# Mutating a nanobody against a Paenibacillaceae HEAT repeat protein

The target, a HEAT repeat protein from Paenibacillaceae: MSGTADLDFELKMCGKKVYVTYFELWDKPGFNDRPVREQMRQTGKDEGGIRMCIQAARRIAESGLQREALKVIANSPRVDPAARDKARVLLRS

The starting nanobody, numbered sequentially like the target: EVQLVESGGGLVQAGGSLRLSCVASGINLRYHTIAWYRQPPGNERDWVATIFRAFIEYADSVKGRFTVSRDNAKNTLYLQMNSLEPEDTATYYCWDMKNDIWGQGTLVTVSS

The two are predicted to dock like this:
Amino acid sequence: MSGTADLDFELKMCGKKVYVTYFELWDKPGFNDRPVREQMRQTGKDEGGIRMCIQAARRIAESGLQREALKVIANSPRVDPAARDKARVLLRS
Amino acid sequence: EVQLVESGGGLVQAGGSLRLSCVASGINLRYHTIAWYRQPPGNERDWVATIFRAFIEYADSVKGRFTVSRDNAKNTLYLQMNSLEPEDTATYYCWDMKNDIWGQGTLVTVSS
């Protein structure tokens, strides 16, 4: 099982759009997830879904795959174009 | 030093409109995800909207009534609030996700 396969699973668990929405947060060690939890509730996620997304984001970071996640999202045609654009901008930084 | 300063709050009657500003210094808003939150009196902060360039999301409770916009030349984010209800009464904050920095807030009071 390749690292790319694990990454696709984690991005399904978090959601590609949600992952890129909070990328600046996920990319920081020990991030404070409280403001993000409130936003996630407004997108219709229940507490289990919120926990799974945050855990997936943490596993991506622990594996050092944050930039690979951005590449996957930037090349995902089903992801909202503005979210794909955010992924592209973040890759250039 | 990174700083966010909200302004434009005040007293408005239900059904009215108000525009809030969030002026940033020390960062270029074009490259940062910024969010509006609000804290009603005696309650926790609630998410209102998030913006990164053309990528914009709104809380269901404000969708259709509030609009976020950005003026890159002034490094300023705006929150246009229409059809205000007493439940919109809160201190409104902008938040820079990358630096985890909040402004001081601006109070909006909506009277019935």

Every structure and binding outcome here is a computer prediction, not a measurement.

## Trial 1: Thr33Ser/Phe52Met

Thr33Ser/Phe52Met was predicted to bind much more weakly than its parent, the starting nanobody. Thr33 in CDR1 had hydrogen-bonded to the target's Glu24 and Lys86, while Phe52 in CDR2 lay against Lys86 and Val89. Serine keeps the hydroxyl but lacks a methyl, and methionine replaces a rigid ring with a flexible chain. Either might have loosened the fit, but the variant could not be placed reliably.

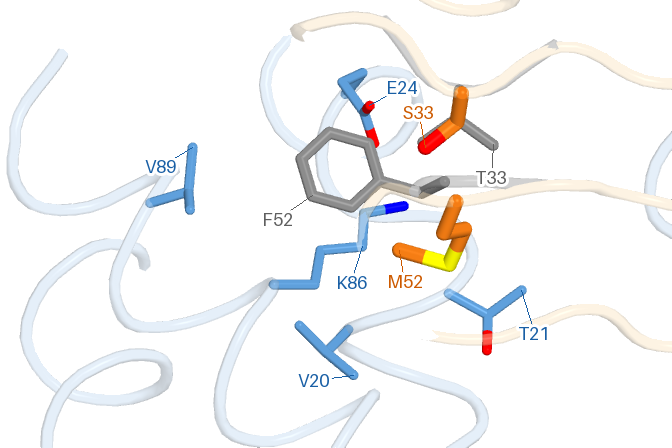
Thr33Ser/Phe52Met laid onto the parent's pose near target Glu24, Lys86 and Val89, with old side chains gray, new ones orange and target residues blue. Here and below, any dashes link polar atoms that lie close in one sampled model; the text follows the consensus of the predictions, so the two can differ.

## Trial 2: Arg53Asn/Met97Tyr

Predicted binding fell sharply with Arg53Asn/Met97Tyr. Arg53 in CDR2 had rested on the target's Val89, and Met97 in CDR3 on Tyr22, Glu24 and Leu25. Asparagine has less reach than arginine, and tyrosine cannot bend as methionine does. No dependable pose emerged to show which mattered.

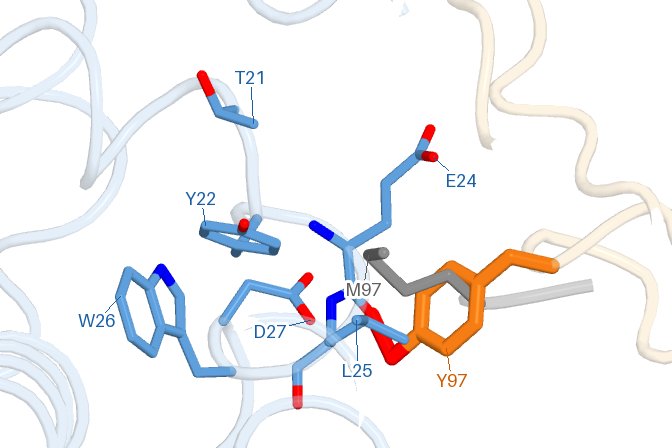
Met97Tyr beside target Tyr22, Glu24 and Leu25.

## Trial 3: Phe52Tyr

Phe52Tyr added only a hydroxyl, yet was predicted to bind far more weakly. The ring still packed against the target's Lys86 and Val89, but its neighbors changed. The nanobody's Tyr31 lost its packing on Val89, and its Phe55 left Lys17 and Thr21 while gaining Asp85. Accommodating the hydroxyl may have disturbed the surrounding fit.

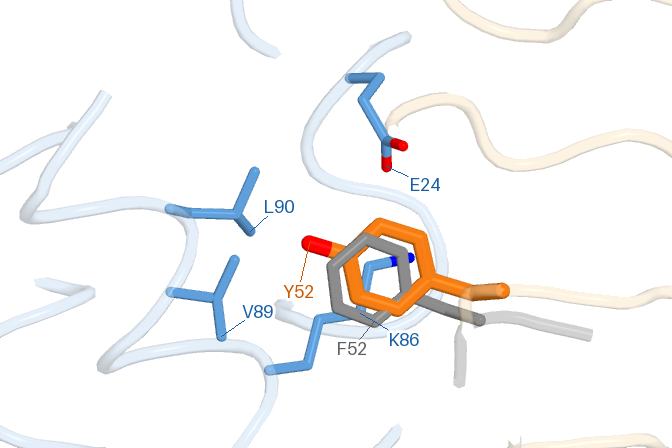
Phe52Tyr with target Glu24, Lys86, Val89 and Leu90.

## Trial 4: Thr33Arg/Ala59Ser

The prediction for Thr33Arg/Ala59Ser was much weaker binding. Arginine might seem a good partner for the target's Glu24, but Thr33 had also bonded to Lys86, which would repel a positive charge. Ala59 in CDR2 had only grazed the target's Gln42. With the binding geometry unresolved, a poor fit for arginine remained a guess.

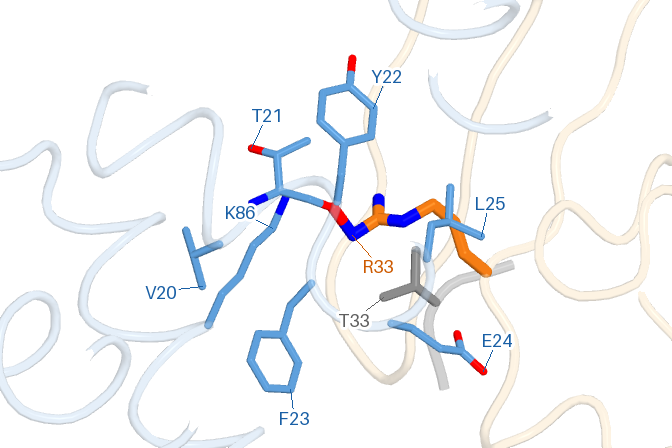
Thr33Arg among target Thr21, Glu24, Leu25 and Lys86.

## Trial 5: Thr33Pro/Lys98Arg

Thr33Pro/Lys98Arg was predicted to bind far more weakly. Proline has neither a hydroxyl nor a backbone NH, so it could not reproduce Thr33's bonding to the target's Glu24 and Lys86. Lys98 in CDR3 had packed on Glu24 and made a backbone hydrogen bond to Lys28. Arginine keeps its charge, making proline the likelier problem, though the modelled complex was too uncertain to tell.

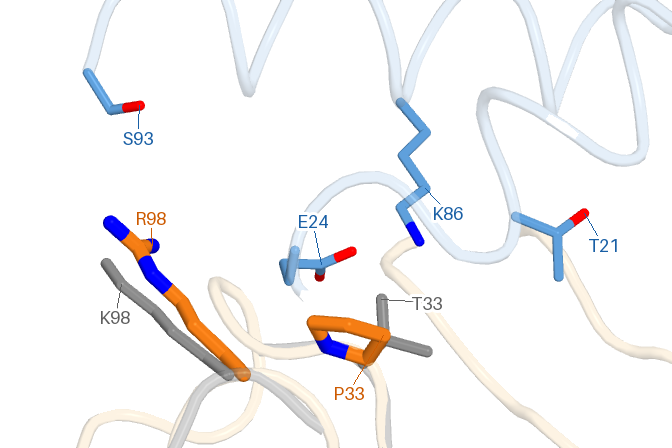
Thr33Pro/Lys98Arg overlaid on the parent's pose near target Thr21, Glu24 and Lys86.

## Trial 6: Phe55Glu/Met97Thr

Phe55Glu/Met97Thr brought a large drop in predicted binding. Phe55 in CDR2 had covered the target's Lys17, Thr21, Ala82 and Ala83. Glutamate would put a charge against those alanines, while threonine offers less reach than Met97 toward Tyr22 and Leu25. Both patches plausibly lost nonpolar packing, although no trustworthy pose was found.

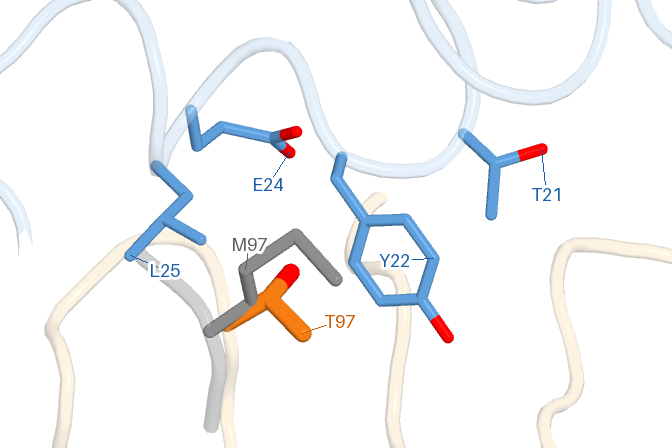
Met97Thr next to target Thr21, Tyr22, Glu24 and Leu25.

## Trial 7: Thr33Trp/Asp100Glu

Much weaker binding was also predicted for Thr33Trp/Asp100Glu. Asp100 in CDR3 had only brushed the target's Lys28 and Asn32, and glutamate preserves its charge. Tryptophan was the more drastic change, putting a large ring system where a small hydroxyl had linked Glu24 and Lys86. Crowding seemed likely, but the variant's placement was uncertain.

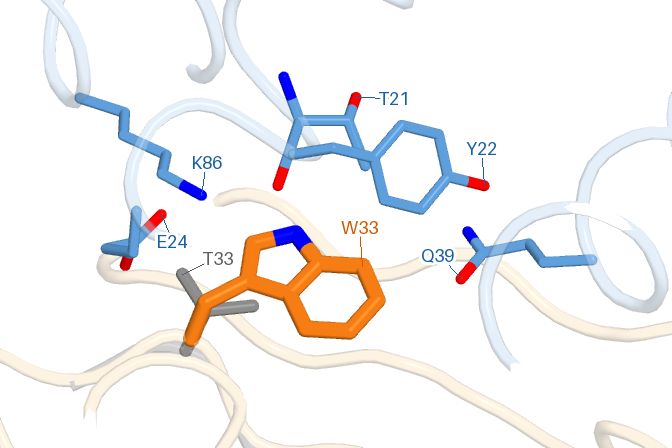
Thr33Trp superimposed on the parent's pose near target Thr21, Glu24 and Lys86.

## Trial 8: Met97Lys/Lys98Arg

Met97Lys/Lys98Arg was predicted to bind much more weakly and had no well-defined pose. Both CDR3 positions had touched the target's Glu24, so extra positive charge might look attractive. Met97 had also packed on Tyr22 and Leu25, however, and burying a lysine there could cost more than the attraction repays. The contribution of Arg98 could not be separated.

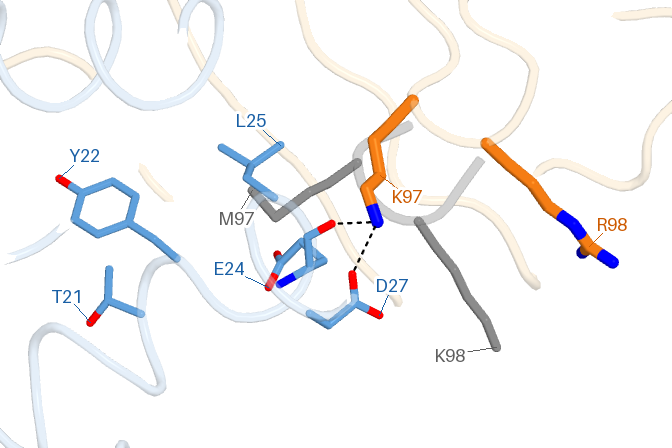
Met97Lys/Lys98Arg near target Tyr22, Glu24, Leu25 and Asp27.

## Trial 9: Thr50Tyr/Trp95Arg

With Thr50Tyr/Trp95Arg, predicted binding weakened greatly. Thr50 in CDR2 had hydrogen-bonded to the target's Gln39, and Trp95 in CDR3 had packed on Pro35. Tyrosine carries its hydroxyl much farther out, and arginine exchanges a broad aromatic face for a charged chain. Either could have spoiled the fit, and the new contacts could not be established.

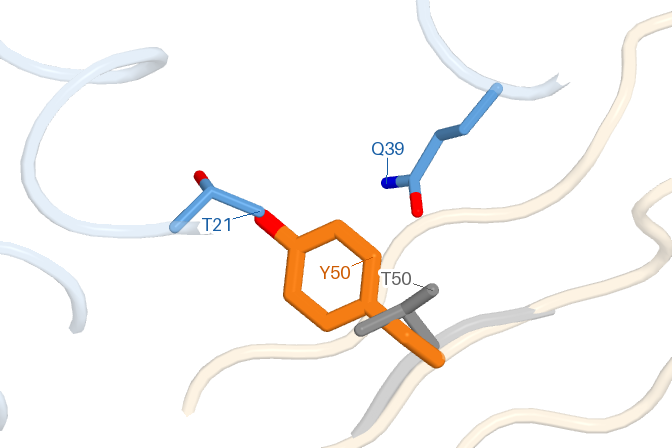
Thr50Tyr laid onto the parent's pose beside target Thr21 and Gln39.

## Trial 10: Phe55Leu

Phe55Leu was predicted to bind more tightly and became the parent. Leucine kept the ring's contacts with the target's Lys17, Thr21, Ala82 and Ala83, and added Lys86. A compact, branched side chain may nestle better between the alanines and the lysines' hydrocarbon stems.

Elsewhere, the nanobody's Trp95 gained packing on Leu25, and Met97 gained a backbone hydrogen bond to Lys28. Thr33 lost its backbone bond to Glu24, and framework residues Asp46 and Trp47 lost contact with the target's Glu38. For Asp46, that relieved a close approach of negative charges, which may also have helped.

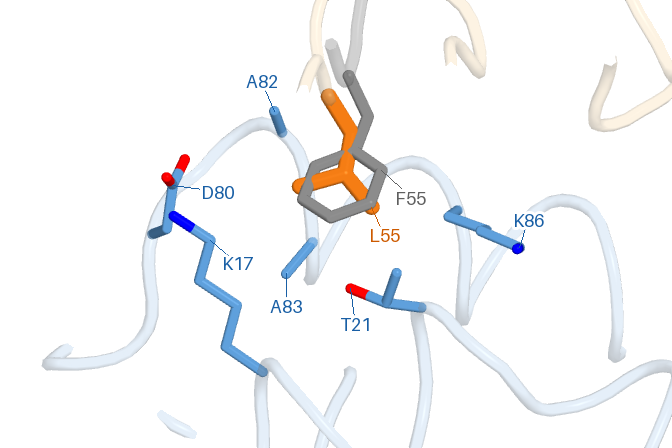
Phe55Leu against target Lys17, Thr21, Ala82, Ala83 and Lys86.

## Trial 11: Met97Lys/Lys98Tyr

Against the new parent, Met97Lys/Lys98Tyr was predicted to bind far more weakly. Both original residues had made backbone hydrogen bonds to the target's Lys28, and Met97 had packed on Tyr22, Glu24 and Leu25. No convincing pose was obtained. As in trial 8, charge at position 97 was a suspect, but it again came with a second mutation.

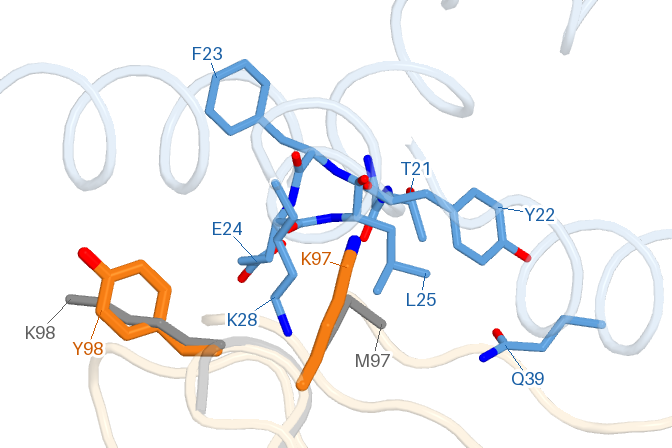
Met97Lys/Lys98Tyr placed on the parent's pose near target Tyr22, Glu24, Leu25 and Lys28.

## Trial 12: Thr33Gln

Thr33Gln alone greatly weakened predicted binding. Glutamine packed on the target's Glu24 but made neither of threonine's hydrogen bonds to Glu24 and Lys86. The nanobody shifted, and its Met97 lost contact with Tyr22 and Glu24, along with its backbone bond to Lys28. Polarity alone was apparently not enough: the site seemed to need threonine's particular length and shape.

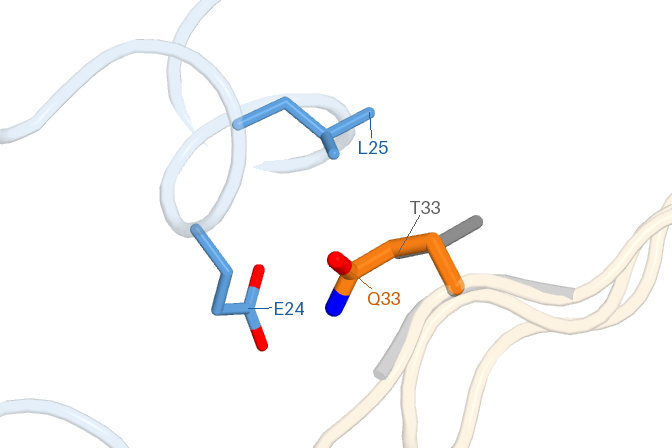
Thr33Gln near target Glu24 and Leu25, with the parent laid onto the new pose.

## Trial 13: Leu55Ala

Leu55Ala was predicted to bind much more weakly. Where leucine had packed on the target's Lys17, Thr21, Ala82, Ala83 and Lys86, alanine just skimmed Ala82. The nanobody's Met97 also lost its backbone bond to Lys28. Leucine's advantage over phenylalanine was therefore probably a matter of fit, since shrinking further left the patch largely uncovered.

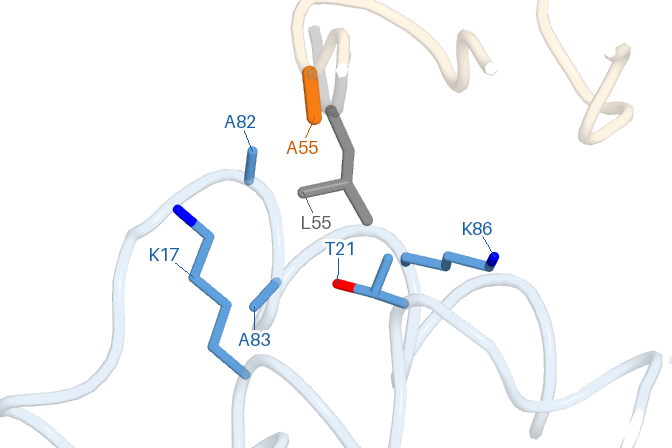
Leu55Ala facing target Lys17, Thr21, Ala82, Ala83 and Lys86.

## Trial 14: Met97His/Lys98Glu

For Met97His/Lys98Glu, predicted binding was far weaker, and the nanobody's position could not be settled. Histidine is stiffer and more polar than the methionine that had lain across the target's Tyr22, Glu24 and Leu25. Glutamate reversed the charge at position 98, which had bonded to Lys28 through the backbone and sat near the acidic Glu24. Poor packing or repulsion could have been responsible.

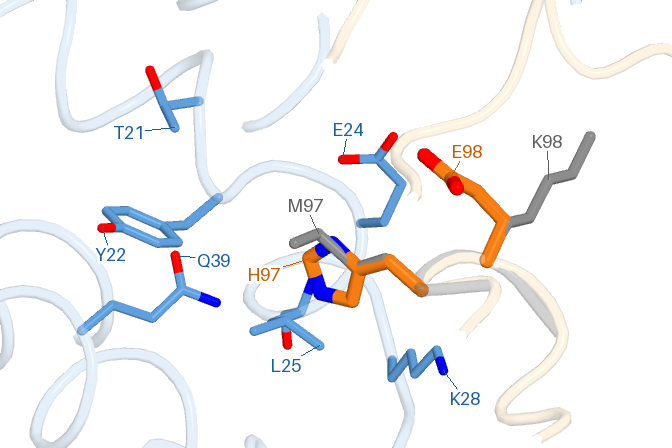
Met97His/Lys98Glu overlaid on the parent's pose near target Tyr22, Glu24, Leu25 and Lys28.

## Trial 15: Tyr58Ser

Tyr58Ser left predicted binding about the same, and the parent was kept. This CDR2 position made only glancing contact with the target's Thr43, whether it held tyrosine or serine. The ring apparently contributed little to the interface.

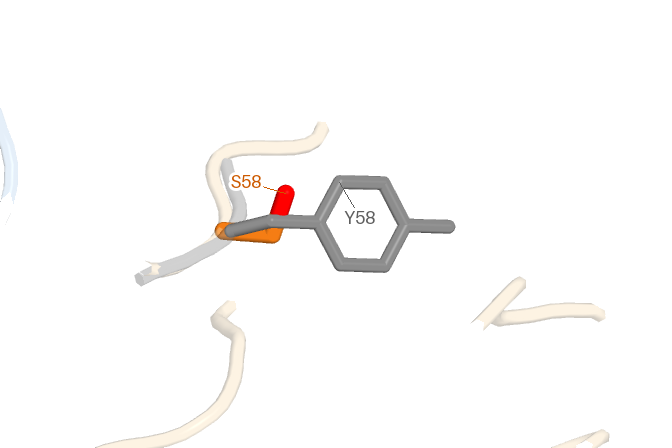
Tyr58Ser, with no target residue near enough to be drawn.

## Trial 16: Tyr31Leu/Glu57Thr

Tyr31Leu/Glu57Thr was predicted to bind more tightly, and both mutations were carried forward. In CDR1, Tyr31 had packed on the target's Val89, which leucine only brushed. In CDR2, Glu57 had formed a salt bridge with Lys17, whereas threonine made no lasting target contact. These losses did not explain the gain, and neither mutation was tested alone. They did suggest that the salt bridge was dispensable.

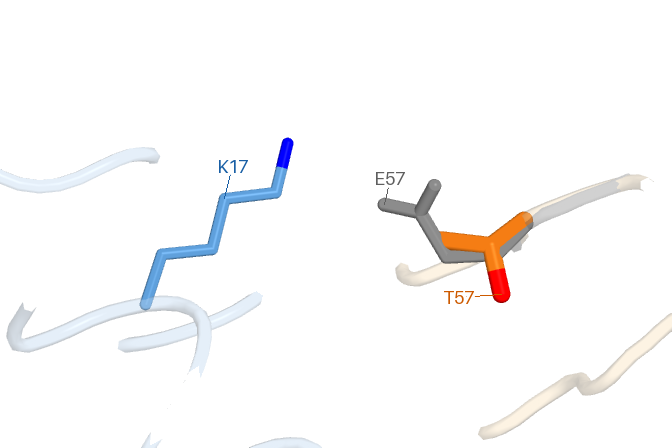
Glu57Thr near target Lys17.

## Trial 17: Phe52Val/Tyr58Ile

Predicted binding dropped steeply with Phe52Val/Tyr58Ile. Valine still packed on the target's Lys86 and Val89 and added Asp85, but the nanobody sat in a different pose. Isoleucine lost tyrosine's faint contact with Thr43. Since position 58 had tolerated serine, the missing Phe52 ring was the likelier cause, though it was not isolated.

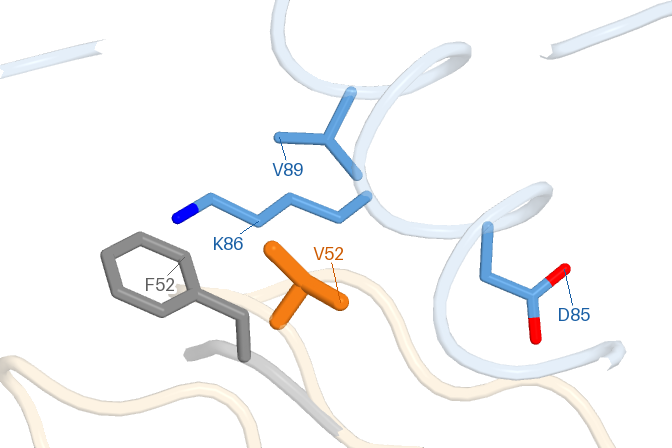
Phe52Val by target Asp85, Lys86 and Val89, with the parent superimposed on the new pose.

## Trial 18: Tyr58Phe/Ala59Ser

Tyr58Phe/Ala59Ser was predicted to bind more tightly, and both mutations were kept. Ser59 hydrogen-bonded to the target's Gln42, which alanine had only grazed, and the nanobody's Asp46 gained a bond to the same glutamine. Phe58 lightly touched Gln42 as well as Thr43. The new hydrogen bonds offered a plausible explanation, but the two mutations' effects could not be separated. Ala59Ser had also appeared in trial 4, where Thr33Arg may have masked any benefit.

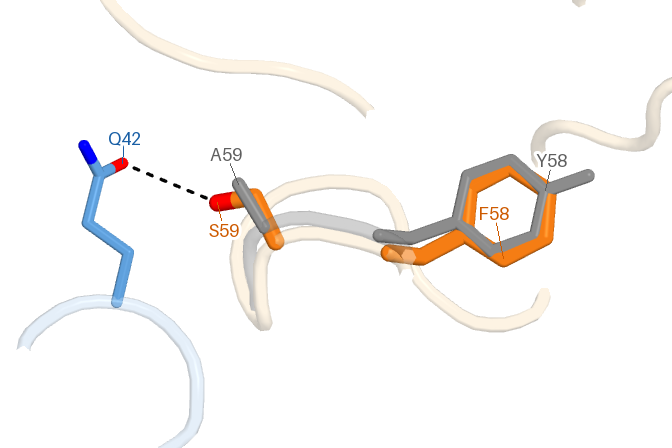
Tyr58Phe/Ala59Ser beside target Gln42.

## The final design

The best design carried Tyr31Leu/Phe55Leu/Glu57Thr/Tyr58Phe/Ala59Ser. It was predicted to bind far more tightly than the starting nanobody, with a confidently modelled interface.

Its sequence: EVQLVESGGGLVQAGGSLRLSCVASGINLRLHTIAWYRQPPGNERDWVATIFRALITFSDSVKGRFTVSRDNAKNTLYLQMNSLEPEDTATYYCWDMKNDIWGQGTLVTVSS

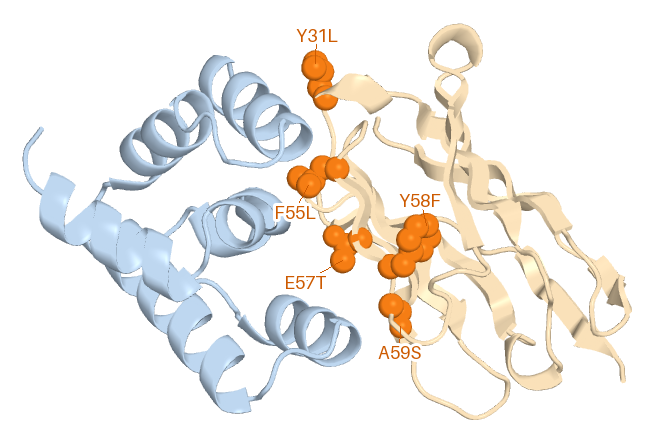
The final complex, with the target pale blue, the nanobody pale orange and the side chains that differ from the start as orange spheres.

## What this target wants from a binder

The predictions favor closely fitted nonpolar side chains on the target's helices. At binder position 55, leucine suited the Lys17, Thr21, Ala82, Ala83 and Lys86 patch better than phenylalanine, and alanine appeared too small. Position 52 did best with phenylalanine against Lys86 and Val89. Met97 covered Tyr22, Glu24 and Leu25, flanked by Trp95 on Leu25 and Lys98 on Glu24, although these CDR3 residues were only changed in paired mutations.

They also favor short hydrogen-bonding side chains, above all the binder's Thr33 between target Glu24 and Lys86. The target's Gln39 bonded to Thr50 and framework residues Tyr37 and Trp47, while its Gln42 bonded to Asp46, Ser59 and the backbone of Asp60. The binder's Arg53 formed a salt bridge with Asp85, though it also lay near the like-charged Arg92.

The predictions argue against replacing the binder's Thr33, adding even a hydroxyl to Phe52, or leaving the patch at 55 unfilled. More tentatively, they disfavor charged, polar or rigid replacements for Met97. Binder positions 31, 57 and 58 offered more freedom, and tighter predicted binding did not require a salt bridge to the target's Lys17.